A glutamate on one of the target's helices stood out at this site, met by both charged and hydrophobic side chains of the binder. The target was an Activator of Hsp90 ATPase homologue 1/2-like C-terminal domain-containing protein from Tessaracoccus, and the binder was a 76-residue minibinder. All structures and outcomes here were computed, and none came from an assay.

Target sequence: MQTADPAADLTNLEVSLAVHKPLADVWSALMTPPGNEALLGTGGRLGSKGDDWRATDGSYGVTRSFHPMEQIRFSWHADGEAPRTVVDLRLSDQDGHTRLDLAQDRLPVDADLDALSSHWEDALTRLADLA

Starting binder: QRTYTRWVYSPKGGPLLFTIRITRYRLTRAMRRRLRRLRRLRRRLGEREEDELEDEILNRASARLRRRRFGRRYRQ

Folding the sequences together gives this model.
């Protein structure tokens, strides 16, 4: 059955994790060069709002929003030919620990969701280890 | 629309429990028309400006879906 319309159908992928560390510690780790690379990949740097970045795996994007201890939002492309997606990482306090909620939105219908979920799980694992 | 959990072993921190949620949604005809109009203007816009206008269109679709499932967690 061919019910999908690729131009009209989109996917939102959410990856969430509780980190048993204080919010300030997780944010501080994220703001270091190793923390930026944990999130974006080797070579990735968030910089300031509007700055573009590129990781050695070919992924790249532009930093959109930056709210200390609350949110980082950026565009994300898997490679030079991939369509633009938007990633929104939110941090919140949960009983003295940190809840991370990463959402990748505007994924096309043919996106490899298993690969993308593994990608962000690995990124958040690296961040959690640094904190 | 799927939600599941997955354990991932962290070499430094031990086991981590991820929650994964996958949501599919469809753009209305009106939203698709607005996106096509935006794309025709693309040559005159920077990426940030295009992304912000696209956000306005797509956030309504995503917020409606999120409100149905999670309340207003992702609304703008």
């Amino acid at each position: 059955m061919q019910t999908a319309d690729p131009a009209a159908d989109l996917t939102n992928l959410e990856v969430s994790l509780a980190v048993h560390k204080p919010l300030a510690d997780v944010w501080s780790a994220l703001m270091t060069p190793p923390g930026n690379e944990a999130l974006l990949g080797t070579g990735g740097r968030l910089g300031s709002k509007g700055d573009d970045w590129r990781a050695t795996d070919g992924s790249y994007g532009v930093t959109r929003s930056f709210h200390p201890m609350e949110q980082i939002r950026f565009s994300w492309h898997a490679d030079g030919e991939a369509p633009r997606t938007v990633v929104d990482l939110r941090l919140s306090d949960q009983d003295g620990h940190t809840r991370l909620d990463l959402a990748q939105d505007r994924l096309p219908v043919d996106a490899d969701l298993d690969a993308l979920s593994s990608h962000w799980e690995d990124a958040l694992t690296r961040l959690a280890d640094l904190a | 629309q799927r939600t599941y959990t997955r354990w991932v072993y962290s070499p430094k921190g031990g086991p981590l429990l991820f929650t994964i949620r996958i949501t599919r949604y469809r753009l209305t005809r009106a939203m698709r028309r607005r996106l096509r109009r935006l794309r025709r203007l693309r040559r005159r816009l920077g990426e940030r400006e295009e992304d912000e206008l696209e956000d306005e269109i797509l956030n309504r679709a995503s917020a409606r879906l999120r409100r149905r499932r999670f309340g207003r967690r992702y609304r703008q």

That glutamate, target E121, formed a salt bridge with binder R6 and lay against binder F18 and I20. The binder's second strand paired with the target strand running from L10 to S16, while its second helix presented acidic residues to target R64, R73, R84 and R106. Each variant was compared with the reference, the best design up to that point, which was initially the starting binder. Mutations always refer to the binder.

Y74W replaced a loop tyrosine that had no lasting contact with the target. Predicted affinity was essentially unchanged. The tryptophan found no partner either, so the larger ring probably had nothing to contribute.

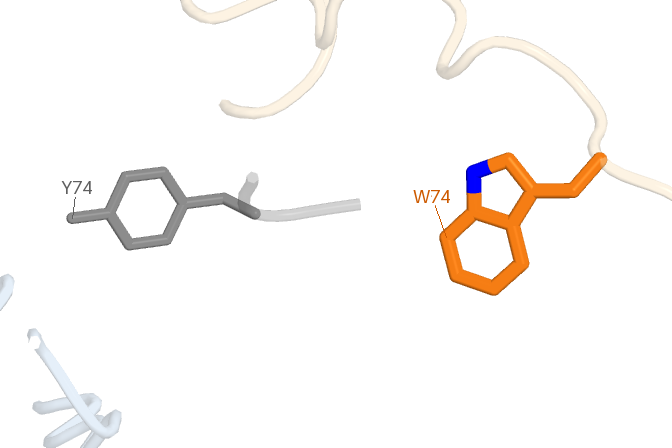
Y74W, with the old binder overlaid on the new pose and no target residue near enough to draw; close-ups show the old side chain in gray, the new one in orange and target residues in blue. Here and below, any dashes link polar atoms that lie close in one sampled model; a bond that most other predictions lack is treated as absent in the text.

R73Y removed a binder loop arginine that formed a salt bridge with target E14. The variant was a comparable predicted binder. Tyrosine made no stable contact, which suggested that the lost charge pair had been worth little.

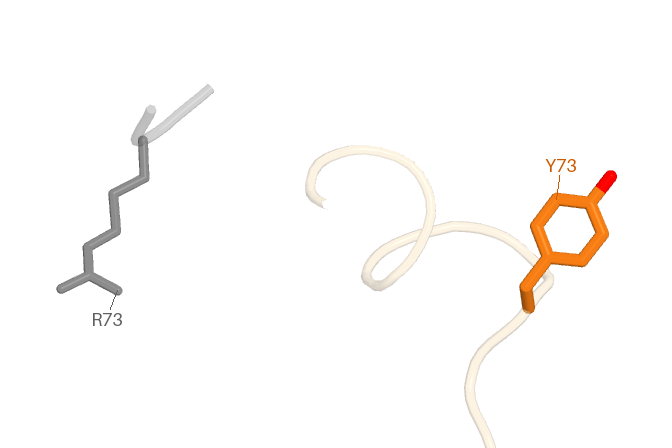
R73Y, with the old binder overlaid on the new pose and no target residue in range.

R48K+R66K exchanged two arginines in the second helix, where R48 had no persistent contact and R66 only grazed target D105. Predicted affinity held level. K48 hydrogen-bonded to the backbone of target G50, and K66 had no regular partner. Both mutations preserved the positive charge, perhaps explaining the tolerance.

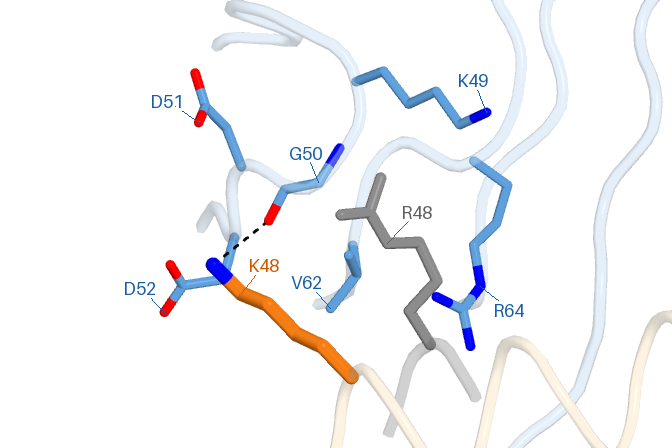
R48K near target K49, G50, D52 and R64.

F18W+E54M altered both main contact regions. F18, on the second strand, had nestled against target V15, L17, E121 and L124, and E54, on the second helix, had paired with target R84. Predicted affinity was far lower. W18 kept those neighbours and added target S16, but binder R6, L16 and I20 lost their packing on target E121, T125 and V15, respectively. M54 rested on target R106 with no charge to offer. The bulkier ring may have crowded the strand, or the missing carboxylate may have been costly; the two effects were not separated.

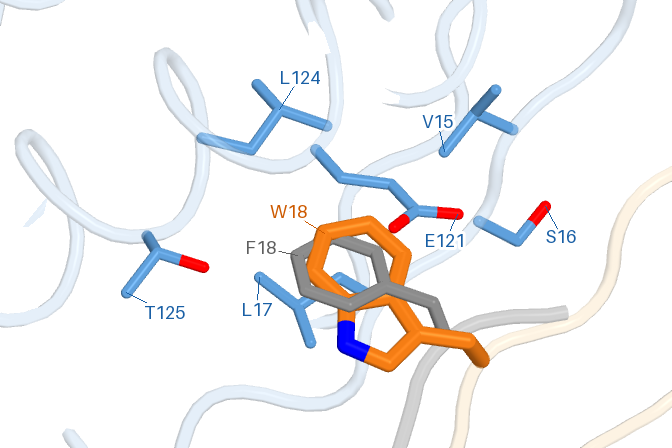
F18W among target V15, L17, E121 and L124.

K12R changed a loop lysine that lay against target D129 and hydrogen-bonded to its backbone. There was no appreciable shift in predicted affinity. Arginine only brushed D129, so the lysine's closer contact seemed dispensable.

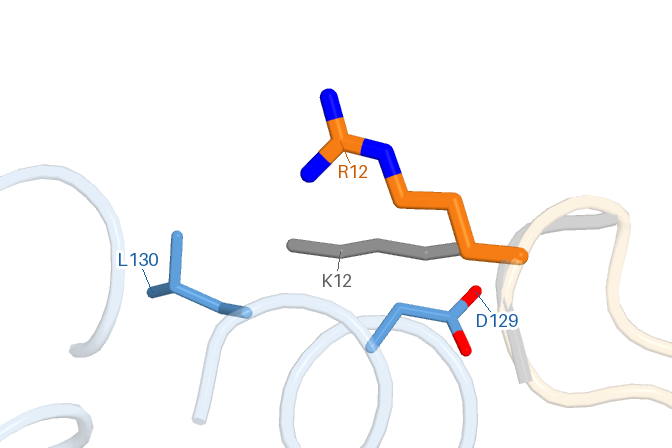
K12R beside target D129 and L130.

K12R+R73G changed both the lysine at target D129 and the arginine paired with target E14. As a predicted binder, it was on a par with the reference. R12 again skimmed D129, and G73 made no lasting contact. Like tyrosine before it, glycine indicated that binder position 73 did not need its salt bridge.

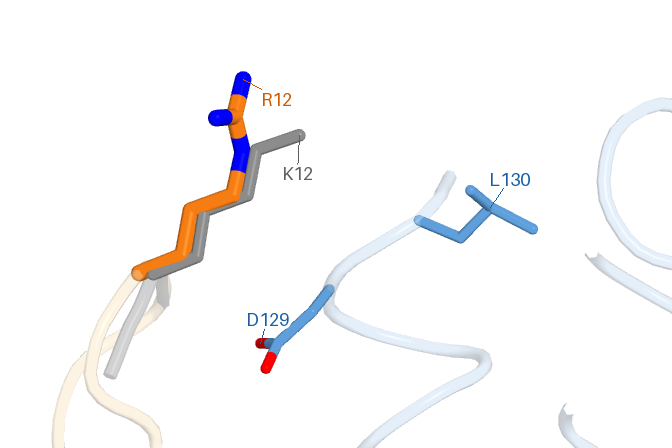
K12R from the K12R+R73G variant, with target D129 and L130.

D51Q+Y74R replaced an aspartate in the second helix, which had salt bridges to target R64 and R84, together with the loop tyrosine that lacked a partner. Predicted affinity was higher, and the variant became the reference, carrying both mutations forward. Q51 leaned on target R84, R74 had no stable contact, and binder L27 lost its backbone hydrogen bond to target A8. These contacts did not explain the gain. A neutral amide might have relieved crowding among the helix's carboxylates, but neither mutation was tested alone.

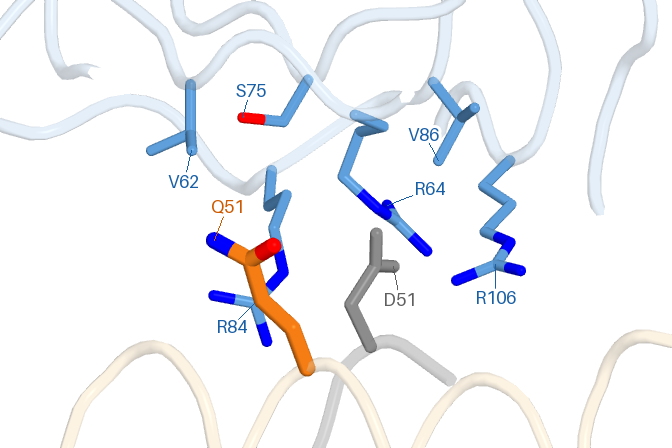
D51Q near target R64, R84, V86 and R106.

R32E+E50D reversed the charge of a first-helix arginine lying against target D5 and A8, and shortened a second-helix glutamate paired with target R84. This was a poorer predicted binder. E32 barely reached target A7, D50 had no consistent partner, and binder N59 lost a hydrogen bond to target R106. A negative charge may have been unwelcome near the target's acidic N-terminal loop, and aspartate may have been too short to reach R84. Either could have caused the drop.

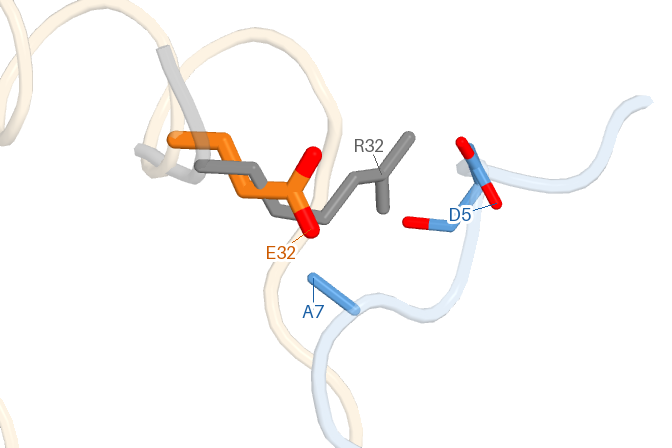
R32E with target D5 and A7, the old binder overlaid on the new pose.

T23W enlarged a second-strand residue whose only contact had been backbone pairing with target N12. The result was a better predicted binder, and W23 was kept in the new reference. Tryptophan preserved the pairing, packed against N12 and added hydrogen bonds to target N12 and E14. Its neighbours I22 and R24 also settled onto target L13 and T11. A broad ring with a hydrogen-bond donor probably suited this polar face of the sheet.

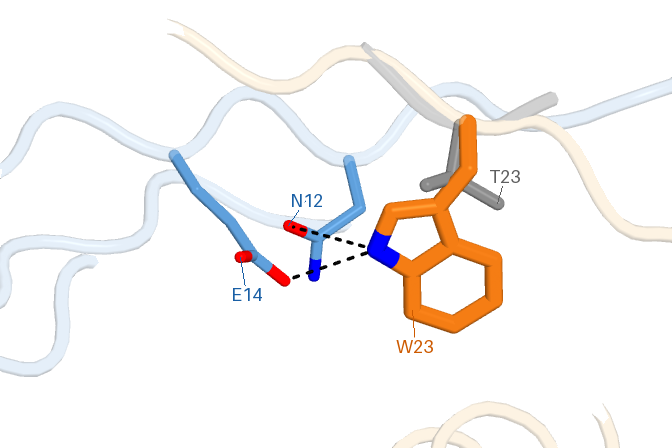
T23W with target N12 and E14.

K12R was applied to this reference, in which the lysine still rested on target D129. Predicted affinity stayed about where it was. Arginine once more made only glancing contact with D129, consistent with either basic residue serving in this loop.

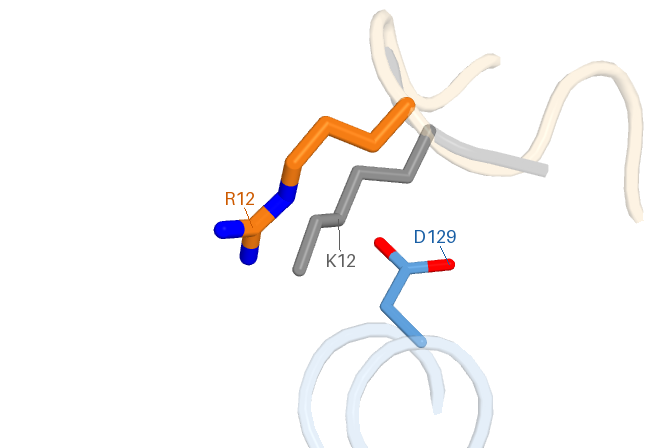
K12R next to target D129.

R26E reversed the charge of a loop residue that touched target A7 and formed a salt bridge with target D9. The variant was neither a better nor a poorer predicted binder. E26 lay against target A8, with its negative charge close to D9. That this went unpunished suggested an exposed site where solvent screened the charges.

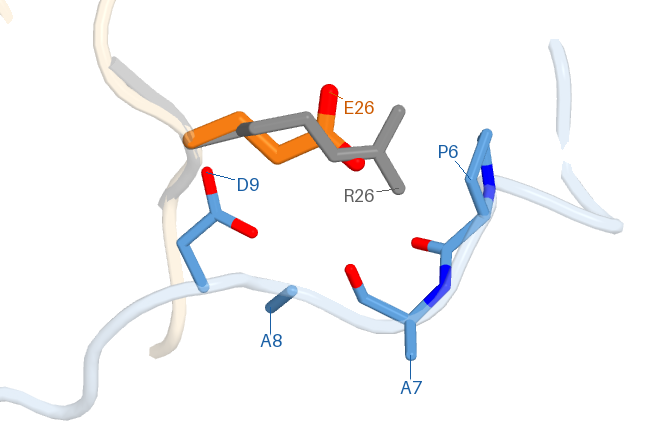
R26E along target P6, A7, A8 and D9.

N59D put a charge on a second-helix asparagine that sat against target R73. Predicted affinity was lower. D59 did form salt bridges with target R73 and R106, but binder E54 lost its bridge to R106, D55 its packing on target R84, and K12 its packing on target D129. The added carboxylate may have disturbed an existing charge network more than it strengthened it.

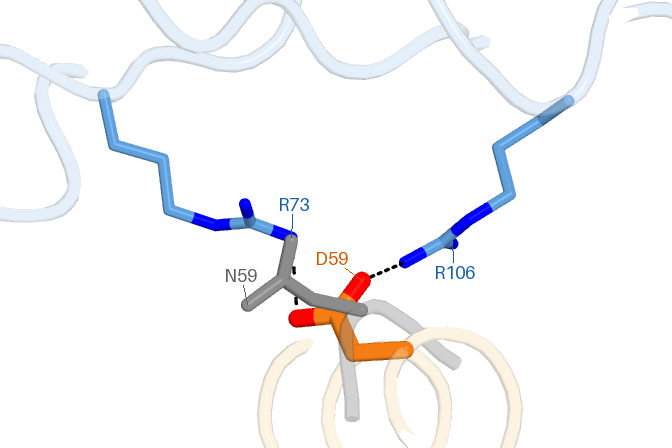
N59D with target R73 and R106.

W23F+N59D changed the tryptophan that engaged target N12 and E14 along with the asparagine against target R73. The combination made a poorer predicted binder. F23 retained the backbone pairing and packing at N12 but lost the additional hydrogen bonds. D59 paired with target R73, and binder D55 again lost its packing on target R84. Since N59D alone had lowered predicted affinity, the share due to W23F was unclear.

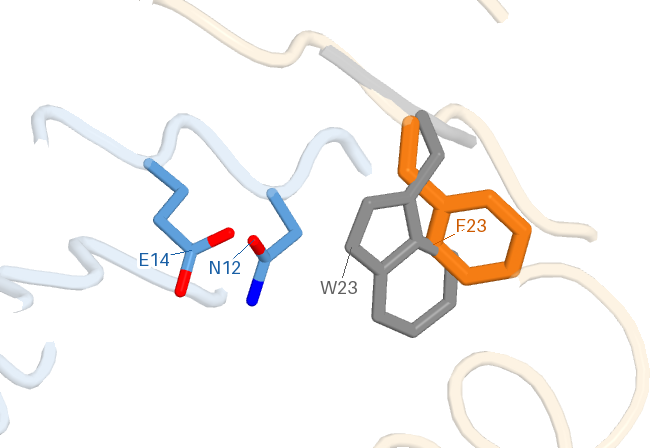
W23F from the W23F+N59D variant, with target N12 and E14.

K12R+N59D replaced the lysine on target D129 and the asparagine on target R73. Predicted affinity came out lower. R12 hardly met D129, while D59 bridged to target R73 and R106. Binder E54 lost its pairing with R106, and D55 its packing on target R84 and V86. K12R had been neutral alone, so N59D was the likely cause; every variant containing it had loosened the contact between binder D55 and target R84.

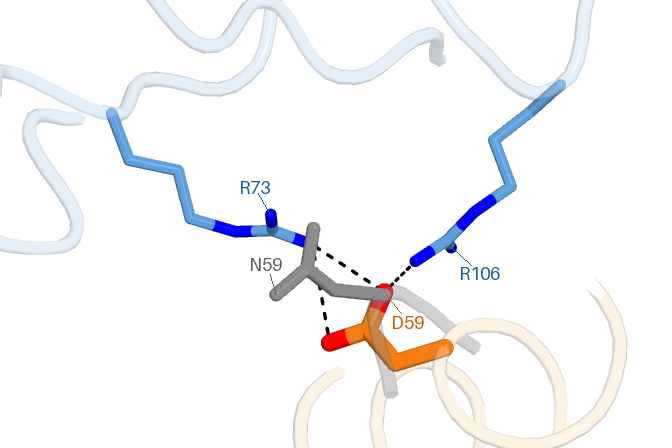
N59D from the K12R+N59D variant, with target R73 and R106.

P15M replaced a proline at the start of the second strand that had no regular target contact. Predicted affinity was much the same. Methionine also stayed clear of the target, although the backbone of binder G13 gained a hydrogen bond to target D129. The side chain here apparently mattered little.

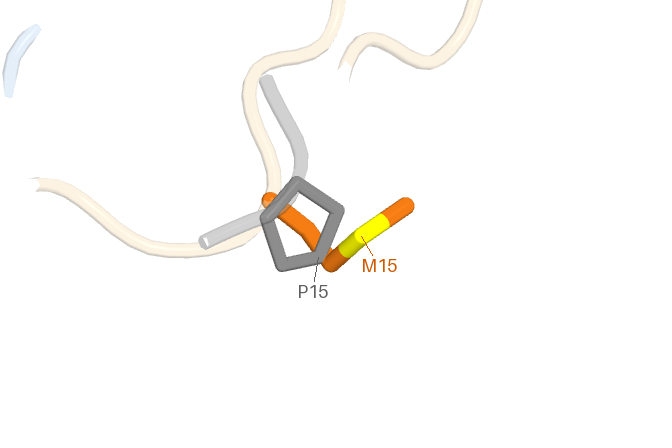
P15M, with no target residue near enough to draw.

T19E changed a second-strand threonine whose backbone paired with target S16. It yielded an equivalent predicted binder. Glutamate kept the pairing and added a salt bridge to target R99, whose attraction may have been offset by the cost of shedding water from both charges.

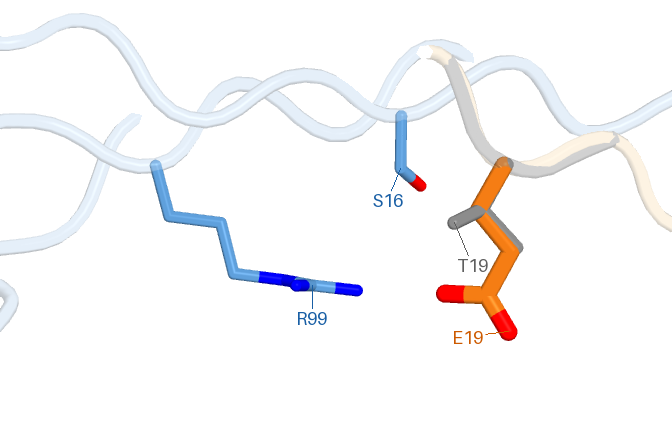
T19E with target S16 and R99.

T19E+W23F changed two residues of that strand, the threonine paired with target S16 and the tryptophan at target N12 and E14. Predicted affinity fell below that of the reference. E19 again reached target R99. F23 still packed on N12 but lacked the extra hydrogen bonds, and binder R24 lost its packing on target T11. With T19E neutral by itself, the loss pointed to W23F, suggesting that tryptophan's donor group or larger surface counted for more than aromatic character alone.

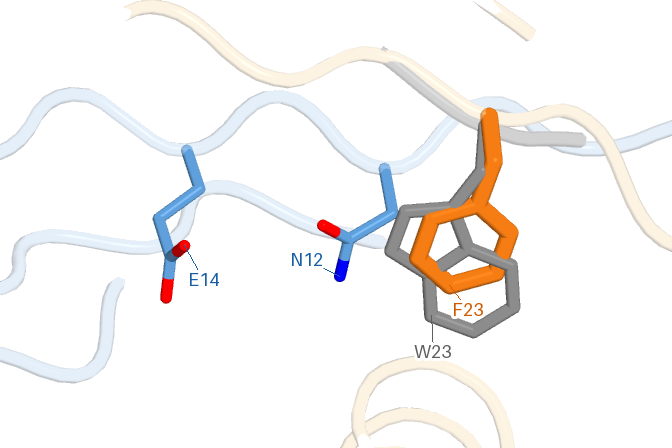
W23F from the T19E+W23F variant, with target N12 and E14.

R24P replaced a second-strand arginine that lay against target T11 and hydrogen-bonded to it. The variant was a poorer predicted binder. Proline only grazed target A8, L10 and T11, while binder W23 lost a hydrogen bond to target N12 and L27 lost its packing on target L10. Proline lacks a backbone NH and fits strands badly, so local distortion probably compounded the loss of arginine's contacts.

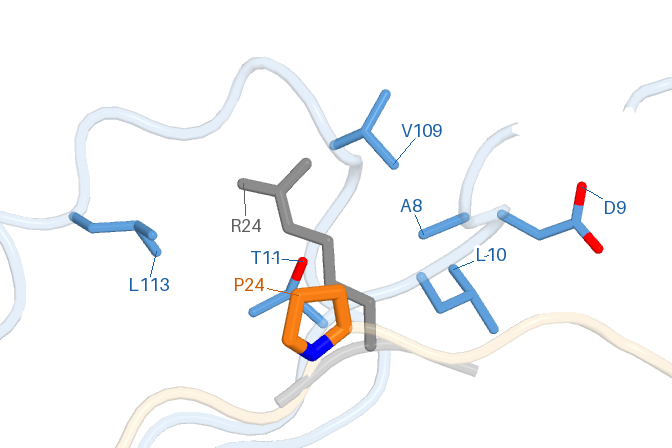
R24P near target A8, L10, T11 and L113.

The best design overall was T23W+D51Q+Y74R. Its predicted affinity was far higher than that of the starting binder, and its interface was modelled with confidence.

Final binder: QRTYTRWVYSPKGGPLLFTIRIWRYRLTRAMRRRLRRLRRLRRRLGEREEQELEDEILNRASARLRRRRFGRRRRQ

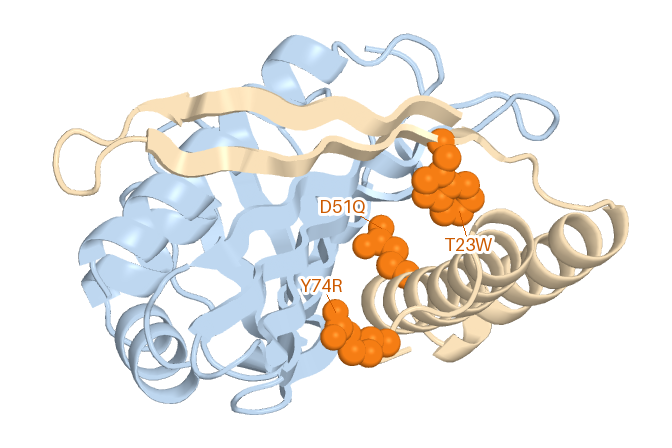
The final complex, with the target in pale blue, the binder in pale orange and the side chains that differ from the start as orange spheres.

Against this target, the predictions favored an intact binder strand pairing through positions 19, 21, 23 and 25 with target S16, E14, N12 and L10. Position 23 did best with tryptophan, which offered both packing and hydrogen bonding, and position 24 with arginine rather than proline. Binder L16, F18, I20 and I22 supplied hydrophobic contact with the target's strand and helices, with R6 countering target E121, though of these only F18 was varied.

Opposite the target's arginine cluster, the favored helix kept carboxylates at 54 and 55 and neutral amides at 51 and 59, the evidence for Q51 being shared with R74. The predictions argued against aspartate at 59, phenylalanine at 23, and the pairs F18W+E54M and R32E+E50D. Binder positions 12, 15, 19, 26 and 73 tolerated the substitutions tried, and an extra salt bridge was not in itself enough to raise predicted affinity.